The target is a YhcH/YjgK/YiaL family protein from Limosilactobacillus.

Target sequence: MIITSKDQVDRYKNLSKNLDQALDYIQQTKLEDFVDGESKEVCAGVKYSVFDYQAANGQPGAMFEQHQEWVDIHLIVKGTEQMAVTSKDLVTTTQPYDPDKDCALFVGQPKVVVTLHPGDMLIAFPEDIHQPGIELNDDVIRKAMIKVKVDF

Starting binder sequence: MKKTSYTLELENGQTLEVTIEEYEDFVLAIIRFRDGDKVKTIVFYWHSSYYPDIYVEGNYLYVGYYLKKTKIKLPPRKFRYDEKKRRFTIVR

Every structure and outcome here is computed, so each verdict reflects a predicted interface, not a measured affinity.

The first mutant, H47→F, is computed to be unfavorable relative to the starting design. The binder's H47, on strand 4, rests against target E65 and C103. Phenylalanine keeps both neighbors and also reaches target H67 and P132, so touching more residues is no guarantee of a gain. A wholly nonpolar ring may be a poor partner for the charged E65. The starting design remains the current lead.

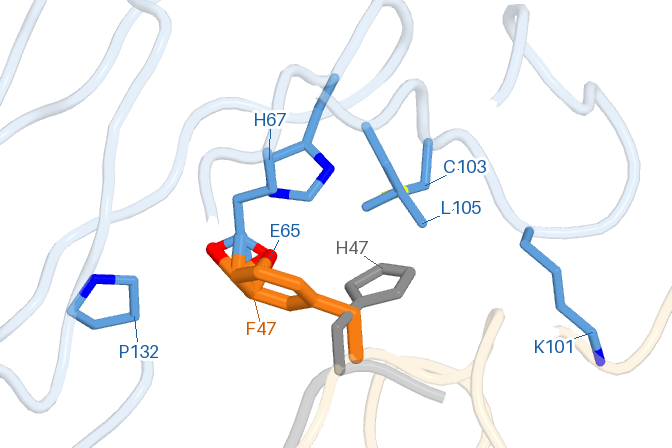
H47→F, with the old side chain in gray, the new one in orange, and target residues including E65, H67, C103 and P132 in blue. Here and below, any dashes link polar atoms that lie close in one sampled model; the text follows the consensus of the predictions, so the two can differ.

F44→Y is computed to be strongly unfavorable. In the current lead, F44 on strand 4 lies against target Q54 and A56, whereas the mutant cannot be placed on the target reliably. Tyrosine adds only a hydroxyl, which suggests that the site lacks either room or a partner for that group.

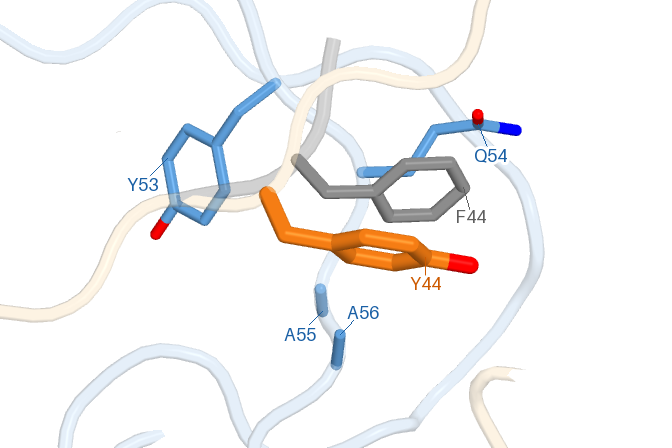
F44→Y, shown with target Y53, Q54, A55 and A56.

For K69→G, the computed outcome is unfavorable. This binder loop lysine forms a salt bridge with target D98, and glycine makes no lasting contact. Losing the charge pair is the likely cost, although a more flexible loop could contribute.

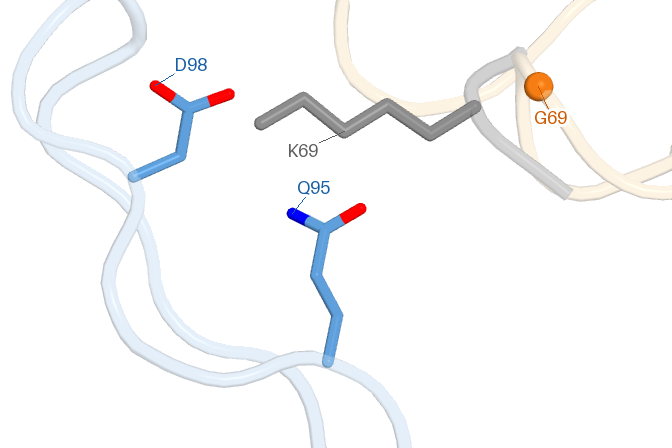
K69→G near target Q95 and D98.

The double replacement W46→L/I90→N is computed to be unfavorable. Binder W46 on strand 4 leans on target M63, while the smaller leucine only grazes M63 and N57. On strand 8, binder I90 meets target D138 through packing and a backbone hydrogen bond, while asparagine merely brushes D138 and E135. Both sites loosen, so neither replacement can be blamed alone.

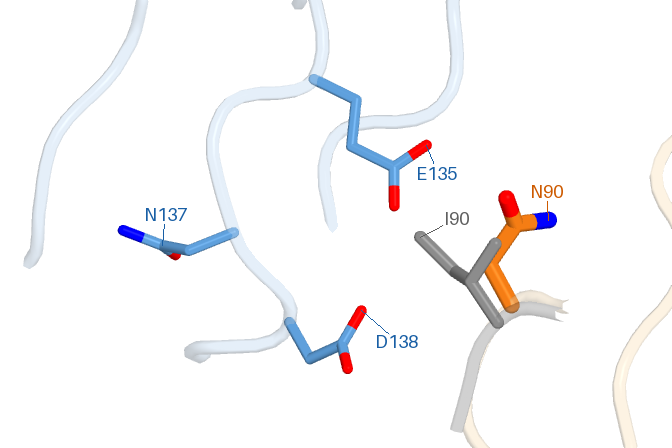
I90→N beside target E135, N137 and D138.

L67→I is computed to be strongly favorable. Leucine on binder strand 6 only skims target Q95 and L105, but isoleucine settles against T94 and L105. Its branch sits closer to the backbone, a shape that suits strands and may fit this patch better. Elsewhere, binder W46 trades its packing on target M63 for a hydrogen bond to N57, and binder Y65 and I90 gain contacts with target N57 and N137, respectively. This mutant becomes the current lead.

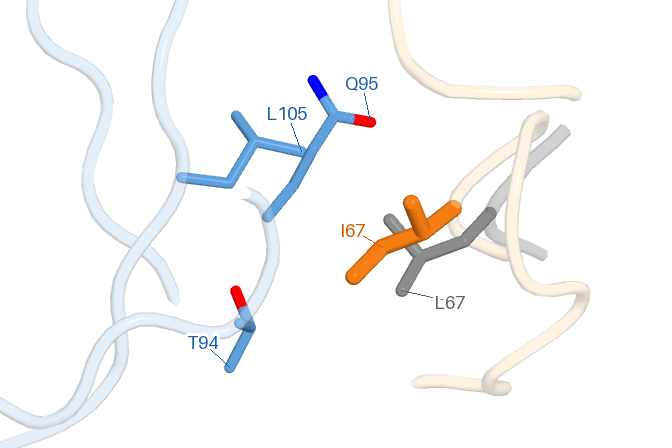
L67→I with target T94, Q95 and L105.

On that background, F79→H is computed to be unfavorable. Binder F79 on strand 7 has only a glancing contact with target Q54, and histidine holds none. Nearby, binder R77 loses hydrogen bonds to the backbone of target A55 and N137. A nonpolar residue at 79 may therefore help indirectly, by supporting this part of the binder.

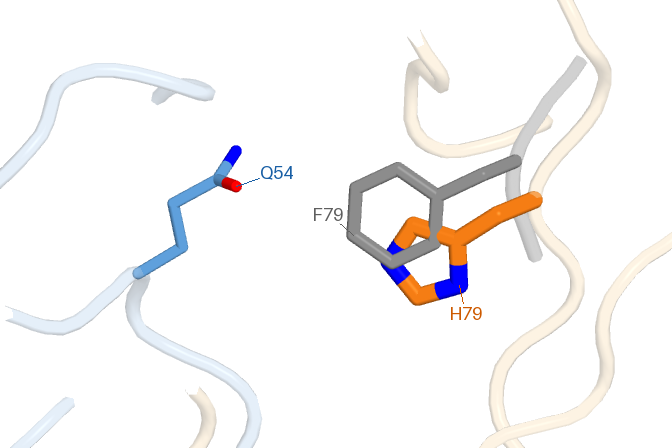
F79→H next to target Q54.

The computation also finds S48→K unfavorable. The binder's loop serine hardly reaches target K101, whereas the new lysine lies against it. Bringing two positive side chains together plausibly costs more than the added contact returns, though contacts also shift elsewhere.

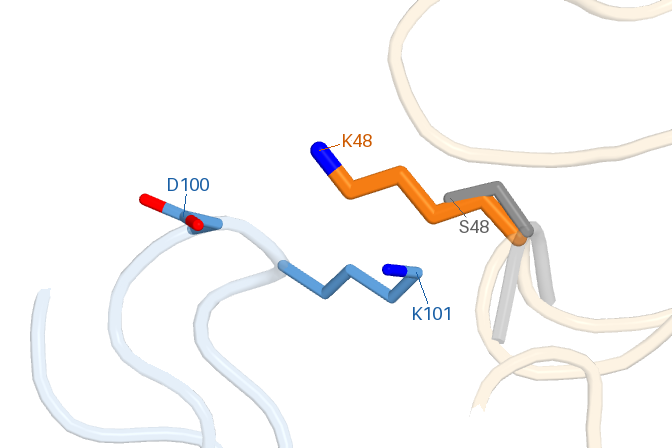
S48→K alongside target D100 and K101.

Together, I42→T/V43→T are computed to be favorable. On binder strand 4, position 42 still rests on target Q54. Position 43 keeps its contact with target Y53 and its backbone-to-backbone hydrogen bond with Q54, but no longer packs against D52. Threonine preserves the branched shape that strands prefer while adding a hydroxyl, which may suit this fairly polar stretch. Binder K85, R87 and T89 also gain interactions with target D138. The credit cannot be divided between the threonines, and both enter the current lead.

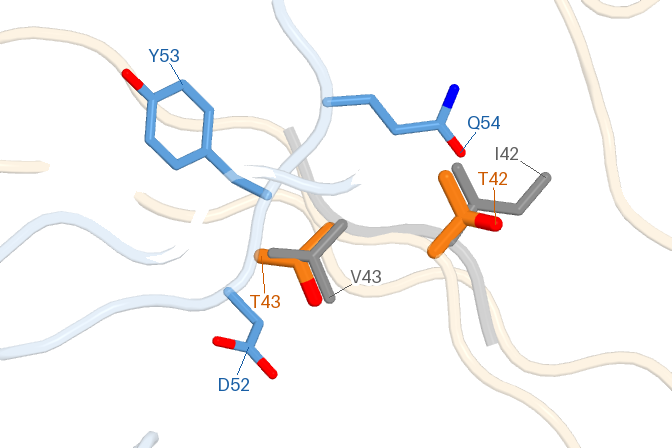
I42→T and V43→T along target D52, Y53 and Q54.

V63→I/F79→L is computed to be neutral and is not kept. Binder V63 on strand 6 grazes target A56, a contact that isoleucine drops. Binder F79 lightly touches target Q54, A55 and A56, and leucine retains only Q54. Taken with the histidine result, this suggests that nonpolar character matters more than a ring at 79.

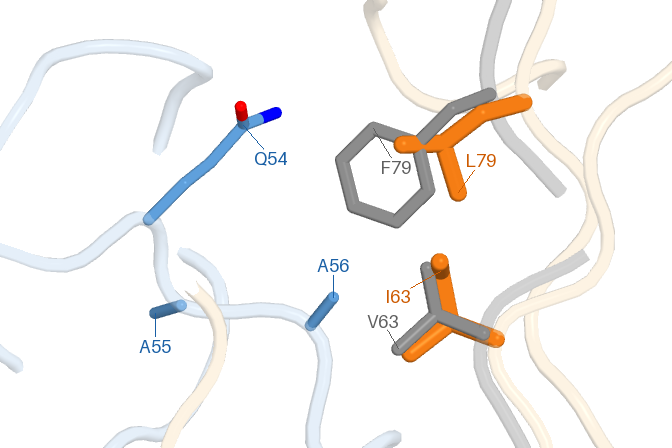
V63→I and F79→L near target Q54, A55 and A56.

R87→K leaves the computed outcome essentially unchanged, and the current lead stands. Arginine on binder strand 8 packs against target D138 and hydrogen bonds to its backbone. Lysine gives up the packing but keeps the bond, apparently an adequate substitute.

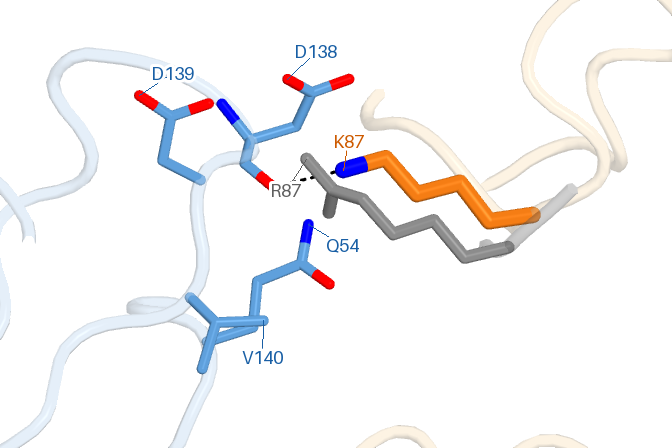
R87→K with target Q54, D138, D139 and V140.

The mutant T43→D/H47→F is computed to be strongly unfavorable. In the current lead, T43 touches target Y53 and pairs with the backbone of Q54, while binder H47 lies against target E65, K101 and C103. The mutant has no trustworthy bound arrangement to compare. Aspartate is a poor strand former and may upset the backbone pairing, but H47→F was already unfavorable in the starting design, so their shares are uncertain.

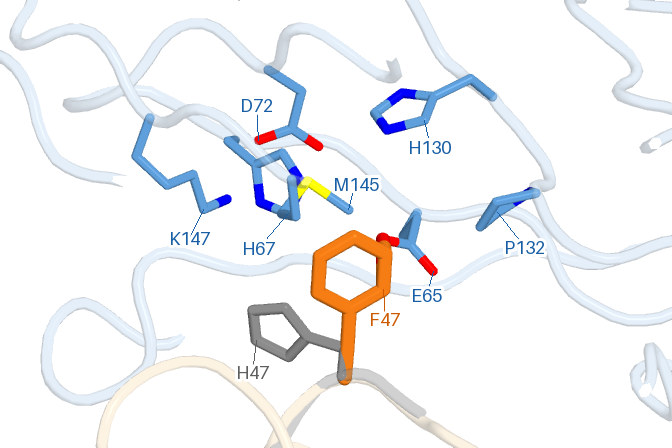
H47→F, shown with target residues including E65, H67, H130 and P132.

With H47→D/R87→H, the computed result is neutral, and neither replacement is adopted. Binder D47 keeps the contact with target C103 but sits near the like-charged E65. Binder H87 hydrogen bonds to target Q54 in place of the D138 backbone, and binder T42 also gains a bond to Q54. Gains may offset a repulsion, or position 47 may simply accept a small polar residue more readily than phenylalanine.

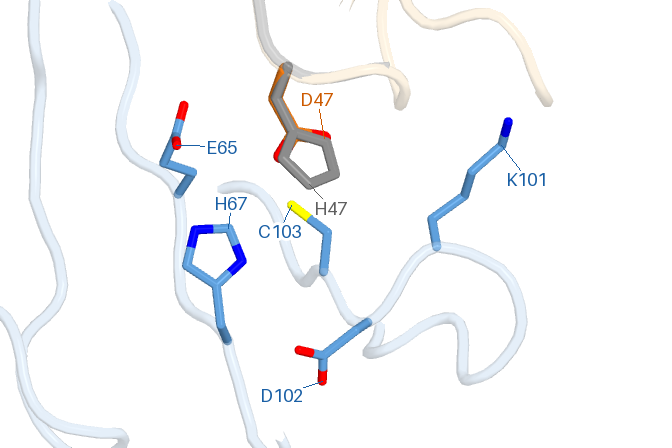
H47→D among target E65, H67, K101, D102 and C103.

S48→A/R87→K is likewise computed to be neutral, leaving the current lead in place. Alanine, like serine, only brushes target K101, and binder K87 again preserves the hydrogen bond to the backbone of target D138. Position 48 seems to tolerate a small, uncharged side chain better than lysine.

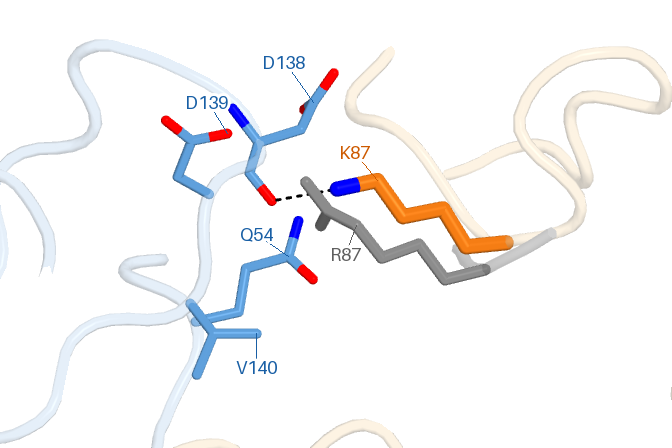
R87→K beside target Q54 and the D138 to V140 stretch.

L74→F makes no appreciable computed difference and is set aside. The binder's loop leucine skims target A62 and M63. Phenylalanine instead rests on target V107, and binder W46 regains its contact with target M63. The contacts do not explain why this extra packing brings no benefit.

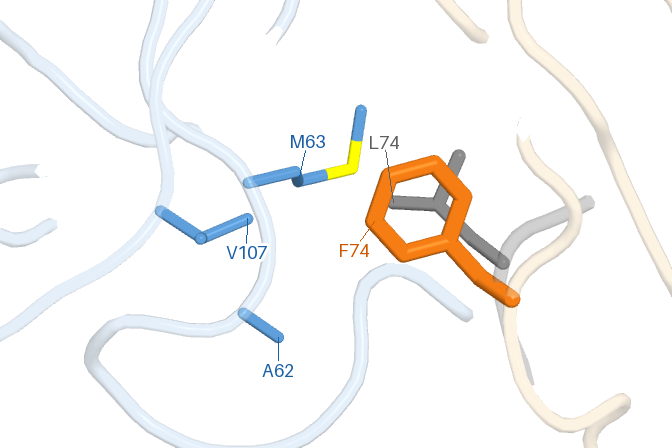
L74→F with target A62, M63 and V107.

Y65→E is computed to be about level with the current lead. Tyrosine on binder strand 6 lightly touches target A56, N57 and M63, while glutamate packs against M63. Binder T70 and I72 gain contacts around target T94 and Q95, but binder W46 loses its hydrogen bond to target N57, and binder R77 its packing on target A56. These shifts may cancel, and the tyrosine stays.

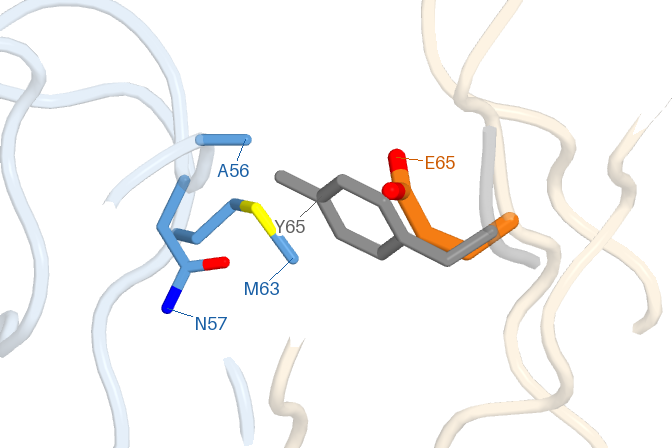
Y65→E near target A56, N57 and M63.

For R92→L, the computed effect is neutral. The binder's terminal arginine hydrogen bonds to the backbone of target E135, whereas leucine just grazes E135 and L136. Contacts around target D138 also rearrange, with binder I90 losing its backbone bond there. The arginine's bond appears dispensable, but leucine is not carried forward.

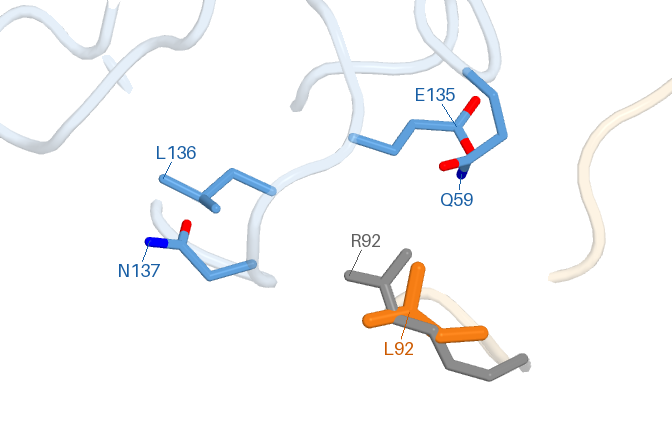
R92→L beside target Q59, E135, L136 and N137.

L74→N/R92→I is also computed to be neutral. Binder N74 gains a hydrogen bond to the backbone of target A62, while binder I92 loses the bond to target E135 and finds no stable contact. One bond could compensate for the other, although the earlier mutants suggest that both loop positions are simply permissive. The current lead is unchanged.

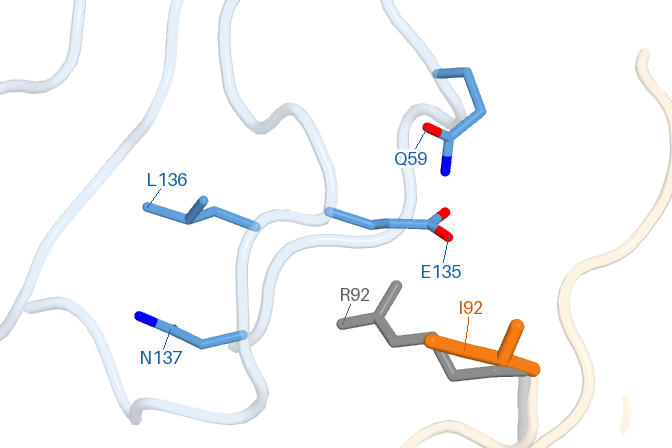
R92→I with target Q59, E135, L136 and N137.

L28→F is computed to be favorable. On binder strand 3, both side chains lie against target F51, and the larger, flat ring probably makes a better partner for that aromatic residue. The neighbors adjust too: binder F26 gains target M145 and leaves S49, and binder Y45 gains a hydrogen bond to target K143. The gain comes even though binder T43 and H47 lose their packing on target Y53 and E65, respectively. This mutant becomes the current lead.

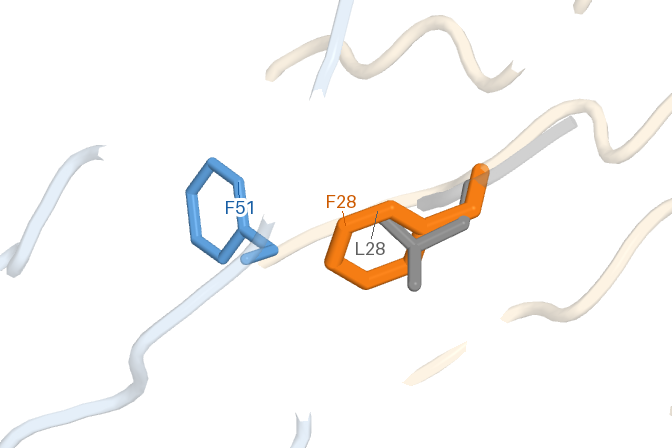
L28→F against target F51.

The best design overall carries L28→F/I42→T/V43→T/L67→I. It is computed to be strongly favorable relative to the start, and its interface is predicted with confidence.

Final binder sequence: MKKTSYTLELENGQTLEVTIEEYEDFVFAIIRFRDGDKVKTTTFYWHSSYYPDIYVEGNYLYVGYYIKKTKIKLPPRKFRYDEKKRRFTIVR

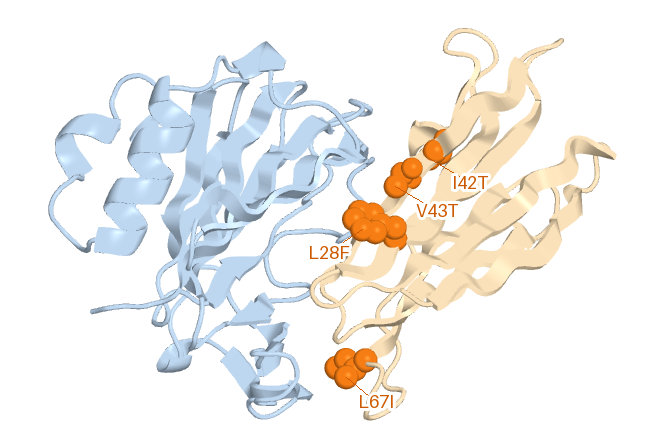
The whole final complex, with the target in pale blue, the binder in pale orange, and side chains that differ from the start as orange spheres.

For this target, the predictions favor an interface built around binder strand 4, with the backbone of position 43 paired to target Q54. Threonines at 42 and 43 are favored as a pair, and phenylalanine at 44 suits target Q54 and A56. Aromatic binder residues at 26, 28 and 45 gather around target F51, with Y45 also hydrogen bonding to target K143. Isoleucine at binder position 67, the replacement with the largest predicted gain, covers target T94, Q95 and L105, while binder Y50 lies on target M63 and L105.

Around this core, the favored design answers the target's charges: binder D25 pairs with target K47, and binder K69, R77 and K85 pair with target D98, E135 and D138, respectively. Of these, only K69 is tested by a replacement. The predictions also support keeping histidine at binder position 47, a small residue at 48 and a nonpolar one at 79, while positions 65, 74, 87 and 92 tolerate the alternatives tried.

In the binder, the predictions argue against tyrosine at 44, phenylalanine at 47 (especially together with aspartate at 43), lysine at 48, glycine at 69, histidine at 79, and the pair W46→L/I90→N. What they reward here is modest adjustment of shape and polarity on strands that already face the target.